# Reshaping a nanobody against a Sel1 repeat protein

The target is a Sel1 repeat family protein from Plectus sambesii, possibly a single domain of it. The site is a mostly helical surface with some adjoining loop, mixing hydrophobic, amide and acidic side chains.

Target sequence: MYGMGKGVPQSDEEAVKWSRKAAEQGYAEAQFIMGMMYQEGKGVPQSDEEAVKWYKKAAGQGLAEAQANLGVMYQNGQGVPRSDEEAVKWYKKAAGQGLAEAQAYLALINMEKPGDQ

Starting nanobody: DVQLVESGGGLVQPGGSLRLSCAASGDISSARGMGWYRQAPGKQRELVATIARSGGTAYADSVKGRFTISRDNAKNTVYLQMNSLRPEDTAVYYCNAIATGRSGLLYFYWGQGTLVTVSS

The two are predicted to dock like this:
Amino acid sequence: MYGMGKGVPQSDEEAVKWSRKAAEQGYAEAQFIMGMMYQEGKGVPQSDEEAVKWYKKAAGQGLAEAQANLGVMYQNGQGVPRSDEEAVKWYKKAAGQGLAEAQAYLALINMEKPGDQ
Amino acid sequence: DVQLVESGGGLVQPGGSLRLSCAASGDISSARGMGWYRQAPGKQRELVATIARSGGTAYADSVKGRFTISRDNAKNTVYLQMNSLRPEDTAVYYCNAIATGRSGLLYFYWGQGTLVTVSS
């Protein structure tokens, strides 16, 4: 086990530097972290558009947490045009992997949707 | 913030019944729905039942016909009536609430859980 994973970054900027290197190498967890850092403006200027870019990369690799957050971004129109259809698509992927939060949300919105009635 | 406190768990024989309660407190006004989940040892947490603000309900297939979720809005409390209990219903049961924040983000609140043991 290498020692970089045990250290605490000296600043948000250092944390972004390390996460970006790993994210650019294609590590999905690092891509998810980059998305969150942009969404919160930690170590980088806040940007929903950049957050969505990184979440899409991690979600495309199947990371359930990124798929759920991408669903939230589409539901709210944050960094992308609002789309319930896209939001549900991404929530379904996360729920299919057993993410309880996505399963809860899908169950709830299905009950709020008009039925065949 | 929203706080959720579960109660009503315990030891029961197969075929018995239990009623779980989940009392919600804090700023619950933005809640869209509440529900019950369970997690058996070594398993992933799974949906049991959920109830929307509008009163609509949904159940996992494994509990349909045996469990009933209900809501008392005056008390901010959600109930799970569990009948015809089976050993496979043994789990920690968690209450959940889903709320919408100012930016439209979803917030998920979880209770600490209440243990239900169905022993043969």

Both chains are numbered sequentially, without an antibody numbering scheme. All structures and changes in binding here come from computation, not experiment. Each mutant is built on and compared with the best design so far, called the reference. Initially this is the starting nanobody, which the model cannot place on the target with confidence.

## Mutant 1

Changing leucine 105 to phenylalanine in the binder's CDR3 leaves the predicted interaction essentially unaffected. Neither version docks convincingly, so there are no reliable contacts to compare. Leucine stays.

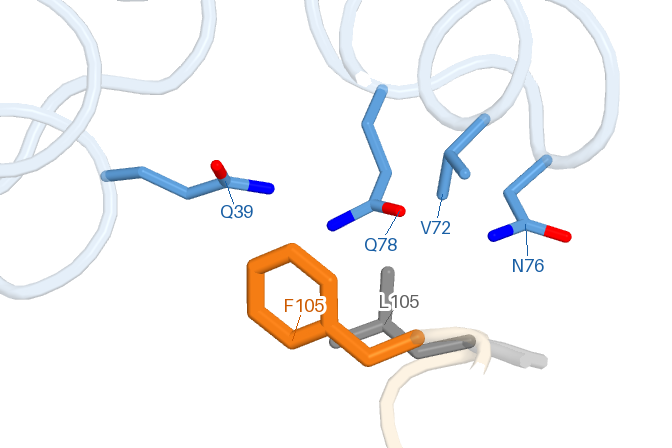
Leucine 105 to phenylalanine near target Gln39, Val72, Asn76 and Gln78, with the old side chain gray, the new one orange and target residues blue. These views use one predicted model apiece and draw its polar contacts as dashes; the discussion ignores those that don't recur across predictions.

## Mutant 2

For glycine 104 to tyrosine with leucine 105 to glycine, both in CDR3, the predicted change in binding is a decrease. The pair moves bulk and flexibility along the loop, but with both complexes uncertain, contacts cannot explain the loss. Neither replacement is kept.

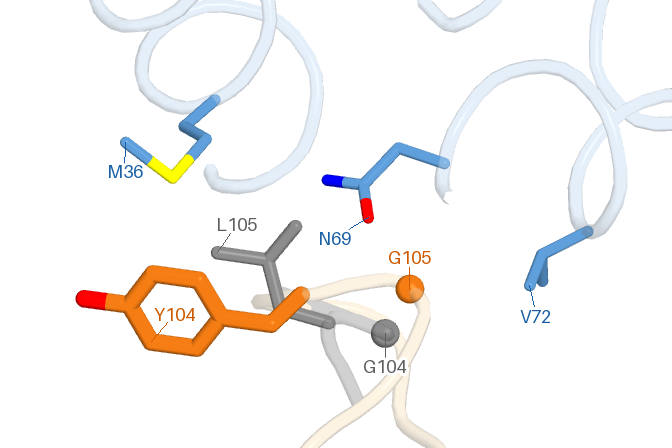
Glycine 104 to tyrosine and leucine 105 to glycine near target Met36, Asn69 and Val72, with the old binder superposed on the new pose.

## Mutant 3

Following arginine 32 to tyrosine in CDR1 and glycine 56 to glutamine in CDR2, the modelled complex is less stable. A positive charge and a flexible residue go together, and no dependable binding mode shows which matters. The reference stands.

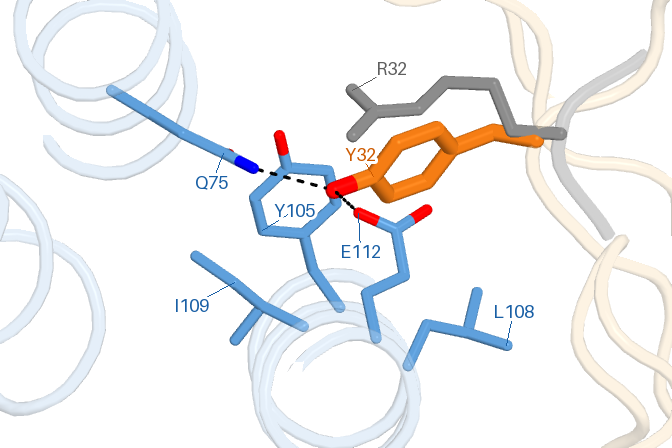
Arginine 32 to tyrosine near target Tyr105, Leu108 and Glu112, with the old binder superposed on the new pose.

## Mutant 4

The model says threonine 50 to valine, in CDR2, leaves binding about where it was. A methyl replaces a hydroxyl with little change of shape, and the binder's placement remains unresolved. Threonine is retained.

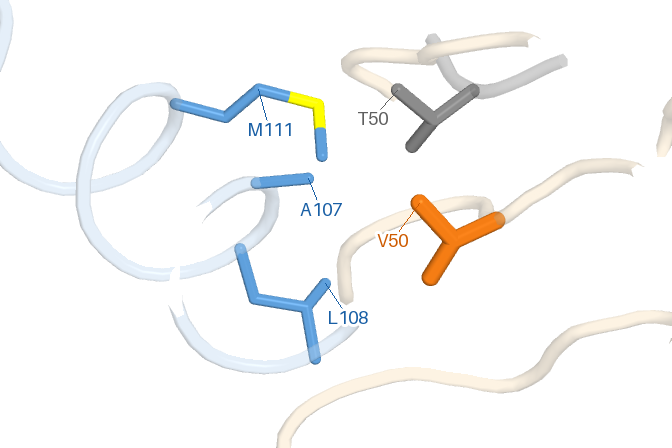
Threonine 50 to valine near target Ala107, Leu108 and Met111.

## Mutant 5

The mutant carrying glycine 56 to asparagine and alanine 58 to glutamate, both in CDR2, is predicted to bind better and becomes the reference. A credible pose now emerges. Binder Asn56 lies against target Met111 and hydrogen-bonds to its backbone, while binder Glu58 rests on target Ala107 and Met111.

An amide suits an exposed backbone group, and glutamate's methylenes can cover hydrophobic surface. Together they may anchor CDR2, though their contributions cannot be separated.

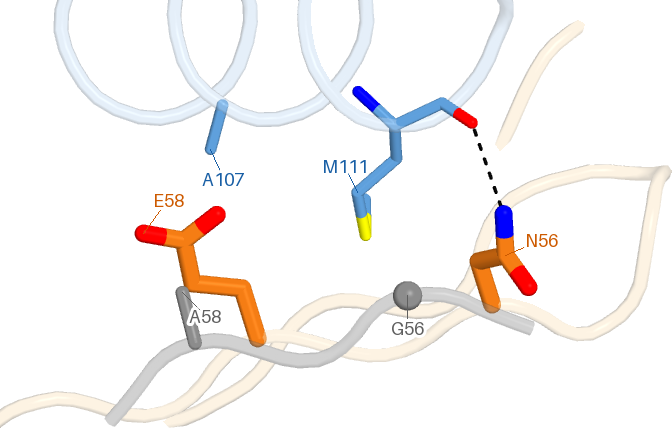
Glycine 56 to asparagine and alanine 58 to glutamate beside target Ala107 and Met111.

## Mutant 6

Under glycine 33 to leucine, in CDR1, predicted affinity falls sharply. The glycine only grazes target Leu108, and with leucine the docking becomes unreliable. There may be no room for a bulky side chain, or the loop may need glycine's backbone freedom. Glycine stays.

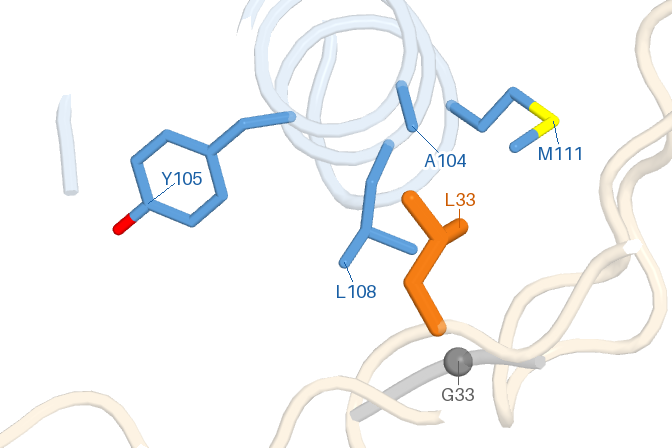
Glycine 33 to leucine near target Ala104, Tyr105, Leu108 and Met111, with the mutant superposed on the earlier pose.

## Mutant 7

With leucine 105 to phenylalanine, now on the altered CDR2 background, the predicted interaction is about the same. Both side chains lean on target Gln39, so the ring finds no additional partner. The reference keeps leucine.

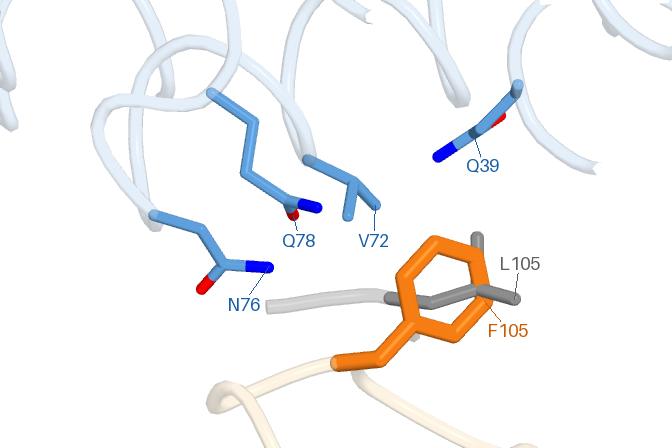
Leucine 105 to phenylalanine near target Gln39, Val72, Asn76 and Gln78, with the old binder superposed on the new pose.

## Mutant 8

Leucine 106 to phenylalanine, in CDR3, gives a decrease in computed binding and is set aside. The leucine sits against target Val72 and Tyr105, whereas the mutant has no well-defined position on the target. A rigid ring probably fits this spot less well than a branched aliphatic chain.

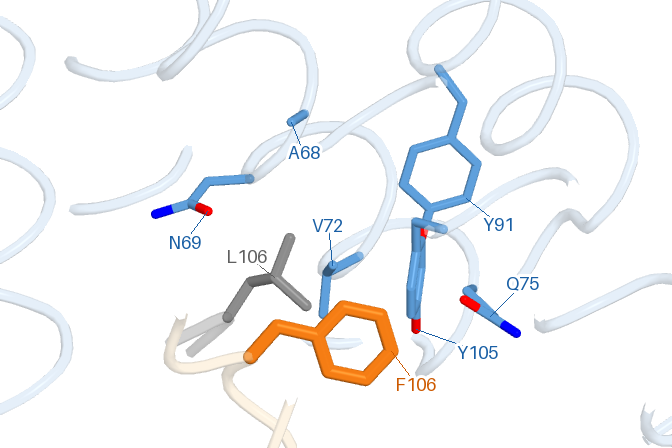
Leucine 106 to phenylalanine near target Asn69, Val72, Gln75 and Tyr105, with the mutant superposed on the earlier pose.

## Mutant 9

Following isoleucine 28 to valine, in CDR1, the modelled complex is about equally stable. Neither residue makes lasting contact with the target, which plausibly explains why losing a carbon matters little. Isoleucine remains.

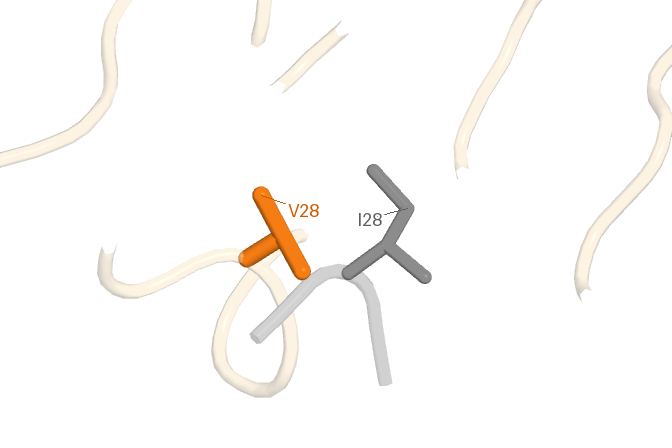
Isoleucine 28 to valine, with no target residue close enough to be drawn.

## Mutant 10

The model says asparagine 56 to glutamate in CDR2, with phenylalanine 108 to arginine in CDR3, greatly weakens the interface. In the reference, binder Asn56 bonds to the backbone of target Met111 and binder Phe108 lies on target Glu101. The mutant cannot be placed reliably.

Glutamate lacks asparagine's side-chain hydrogen-bond donor, and arginine puts charge where a nonpolar ring sat. Either could be responsible, and both are discarded.

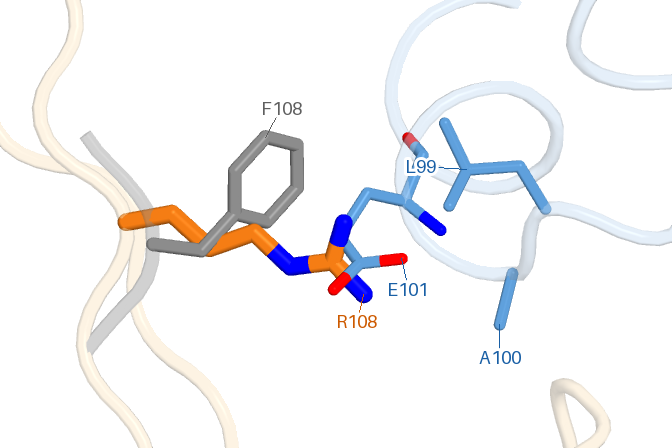
Phenylalanine 108 to arginine near target Leu99, Ala100 and Glu101, with the mutant superposed on the earlier pose.

## Mutant 11

The phenylalanine 108 to valine mutant is predicted to bind better and takes over as the reference. Valine keeps the contact with target Glu101 and adds target Tyr105.

Backbone hydrogen bonds also appear elsewhere: binder Tyr37 to the main chain of target Ala104, and the main chains of binder Arg45 and Leu106 to target Gln103 and Tyr105, respectively. The smaller side chain seems to let both framework and CDR3 settle closer to the target.

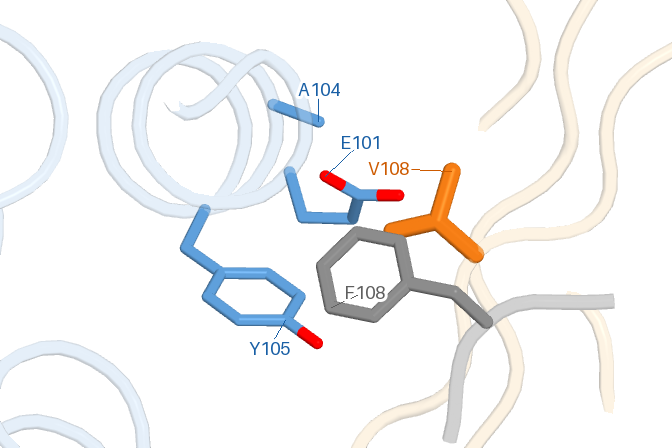
Phenylalanine 108 to valine beside target Glu101, Ala104 and Tyr105.

## Mutant 12

Under arginine 32 to leucine with valine 108 to arginine, predicted affinity drops steeply. In the reference, binder Arg32 lies along target Leu108 and forms a salt bridge with target Glu112, while binder Val108 meets target Glu101 and Tyr105.

Leucine cannot make that salt bridge, and arginine may crowd the valine's site. The pose becomes uncertain, the blame cannot be divided, and neither replacement is kept.

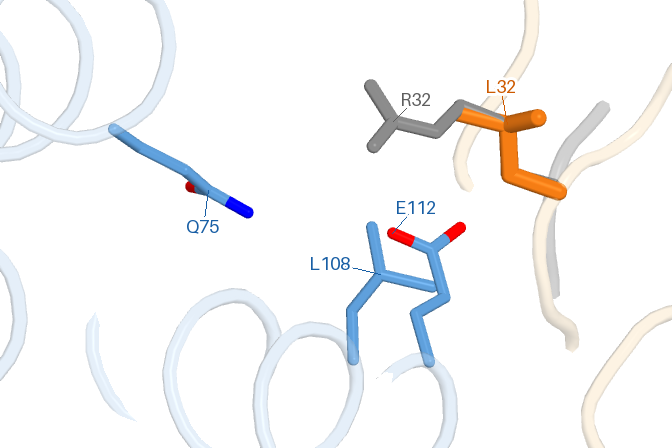
Arginine 32 to leucine near target Gln75, Leu108 and Glu112, with the mutant superposed on the earlier pose.

## Mutant 13

With leucine 105 to glutamate, the predicted interaction suffers. The leucine rests on target Gln39 and Glu40, but glutamate only brushes target Asn76, and the backbone hydrogen bond from binder Ser103 to target Gln78 disappears. Lost hydrophobic packing and repulsion from target Glu40 are both plausible causes. The reference is unchanged.

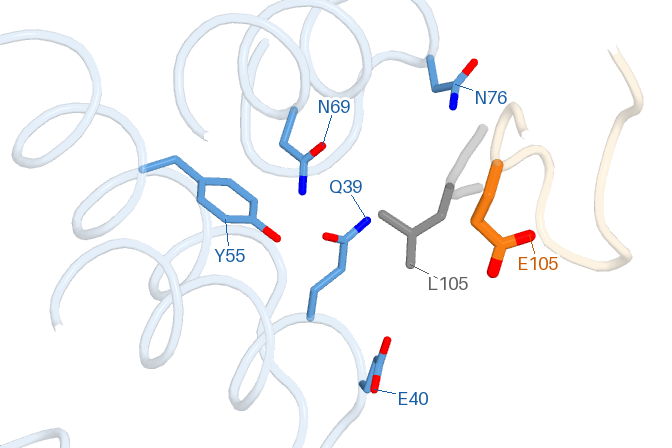
Leucine 105 to glutamate near target Gln39, Glu40, Asn69 and Asn76.

## Mutant 14

For leucine 105 to phenylalanine, now alongside binder Val108, the predicted change in binding is a large increase, making this the reference. Where leucine met target Gln39 and Glu40, the ring keeps Gln39 and reaches Asn69, Val72 and Met73, a partly hydrophobic patch suited to an aromatic face. Binder Tyr107 gains a hydrogen bond to target Gln39, and binder Trp110 settles on target Glu101, although binder Leu106 stops packing against target Tyr105.

This same replacement was neutral in mutant 7, whose background differs only at binder position 108. Valine there apparently seats CDR3 so that the ring can reach the patch.

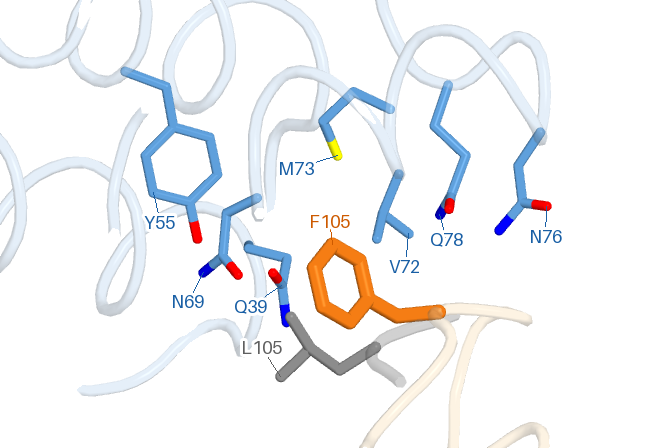
Leucine 105 to phenylalanine among target Gln39, Asn69, Val72 and Met73.

## Mutant 15

Following glycine 104 to proline and valine 108 to alanine, the modelled complex is far less stable. The glycine's backbone hydrogen bond to target Asn76 gives way to proline contacts with target Met36, Gln39 and Glu40. Alanine loses the valine's hold on target Glu101 and Tyr105.

The whole binder shifts. Its Leu47 now lies on target Gln103 and Ala104, and its Thr50 on target Ala107, but its Arg32 leaves target Leu108, and the Tyr37 and Arg45 hydrogen bonds noted earlier break. A stiffened loop, an undersized side chain or both could be the cause. The pair is dropped.

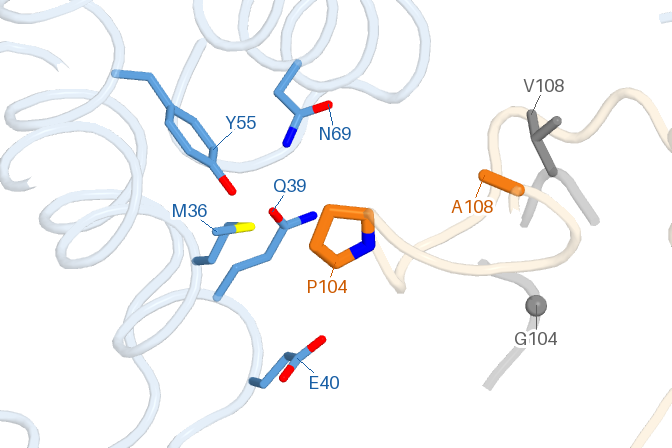
Glycine 104 to proline and valine 108 to alanine, with target Met36, Gln39 and Glu40 drawn and the old binder superposed on the new pose.

## Mutant 16

The model says phenylalanine 105 to serine weakens the interface severely. Serine hydrogen-bonds to target Gln39 but gives up the ring's packing there and on target Asn69, Val72 and Met73. Binder Tyr107 loses its own bond to target Gln39, while binder Leu106 returns to target Tyr105. A small polar group seems a poor substitute for that buried surface, and phenylalanine stays.

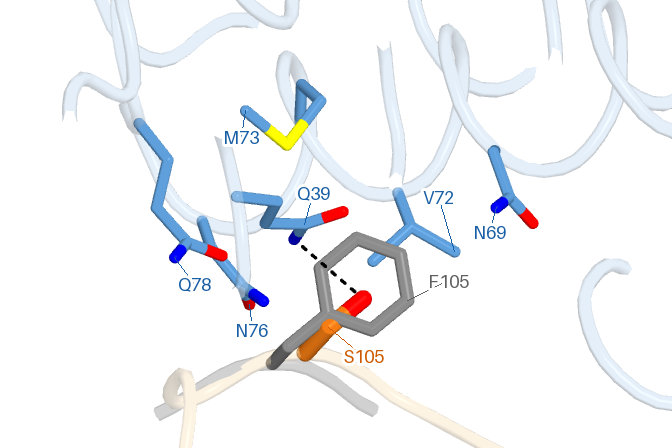
Phenylalanine 105 to serine near target Gln39, Asn69, Val72 and Met73.

## Mutant 17

The mutant with arginine 32 to tyrosine and glycine 104 to phenylalanine is predicted to bind far worse and is dropped. It has no trustworthy pose. Tyrosine cannot replace the salt bridge to target Glu112, and phenylalanine may distort the backbone that bonds to target Asn76. The two effects are confounded.

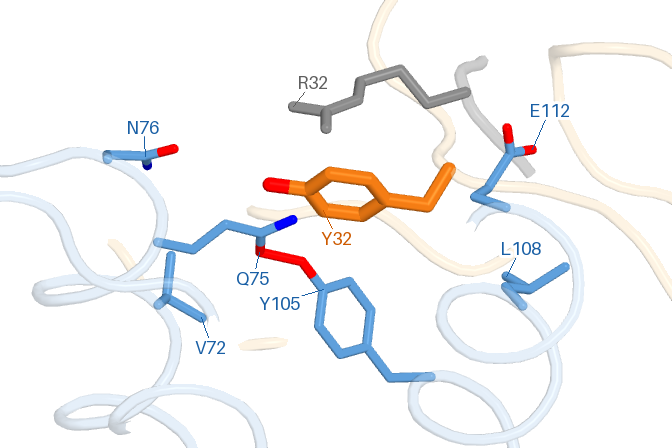
Arginine 32 to tyrosine near target Gln75, Tyr105, Leu108 and Glu112.

## Mutant 18

Under arginine 32 to aspartate, predicted affinity falls a long way, and the binder again has no settled placement. Aspartate is probably too short to lie along target Leu108, and its charge would repel target Glu112. This single replacement shows that the position matters in the model, consistent with the paired losses involving tyrosine and leucine. Arginine is retained.

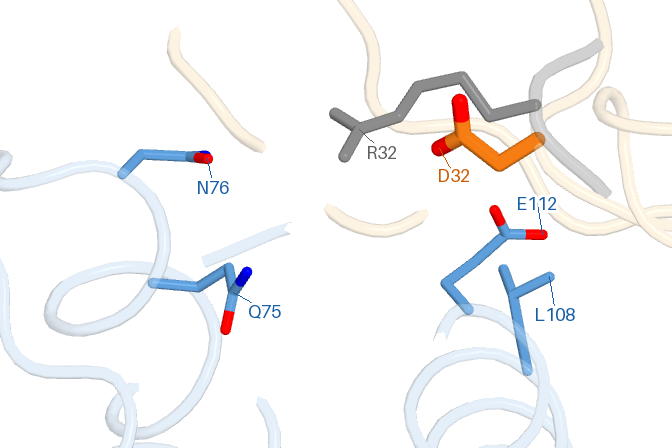
Arginine 32 to aspartate near target Gln75, Asn76, Leu108 and Glu112.

## What the target wants from a binder

The best design is mutant 14, which carries glycine 56 to asparagine, alanine 58 to glutamate, phenylalanine 108 to valine and leucine 105 to phenylalanine. It is predicted to bind far better than the start, with a confidently modelled interface.

Final nanobody: DVQLVESGGGLVQPGGSLRLSCAASGDISSARGMGWYRQAPGKQRELVATIARSGNTEYADSVKGRFTISRDNAKNTVYLQMNSLRPEDTAVYYCNAIATGRSGFLYVYWGQGTLVTVSS

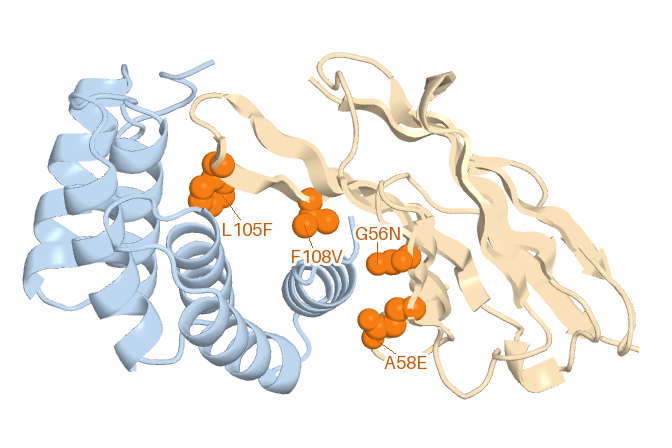
The final complex, with the target pale blue, the binder pale orange and side chains that differ from the start as orange spheres.

In the binder's CDR3, the predictions favor an aromatic ring at 105, against target Gln39, Asn69, Val72 and Met73, provided a compact hydrophobic residue such as valine occupies 108. They prefer leucine to phenylalanine at 106. Glycine looks safest at 104, although it was only replaced in pairs.

In CDR1 they favor arginine at 32, spanning target Leu108 and Glu112, with glycine beside it. In CDR2 they favor Asn56 and Glu58 together around target Met111. The binder's framework Tyr37, Arg45, Leu47 and Trp110 engage the target helix from Ala100 to Ala104, and its Ile98 covers target Ala104, Tyr105 and Leu108, but none of these was varied.

At the binder's positions, the predictions argue against an acid at 32, bulk at 33, and an acidic or small polar residue at 105. Less firmly, since each came with another replacement, they also disfavor arginine or alanine at 108.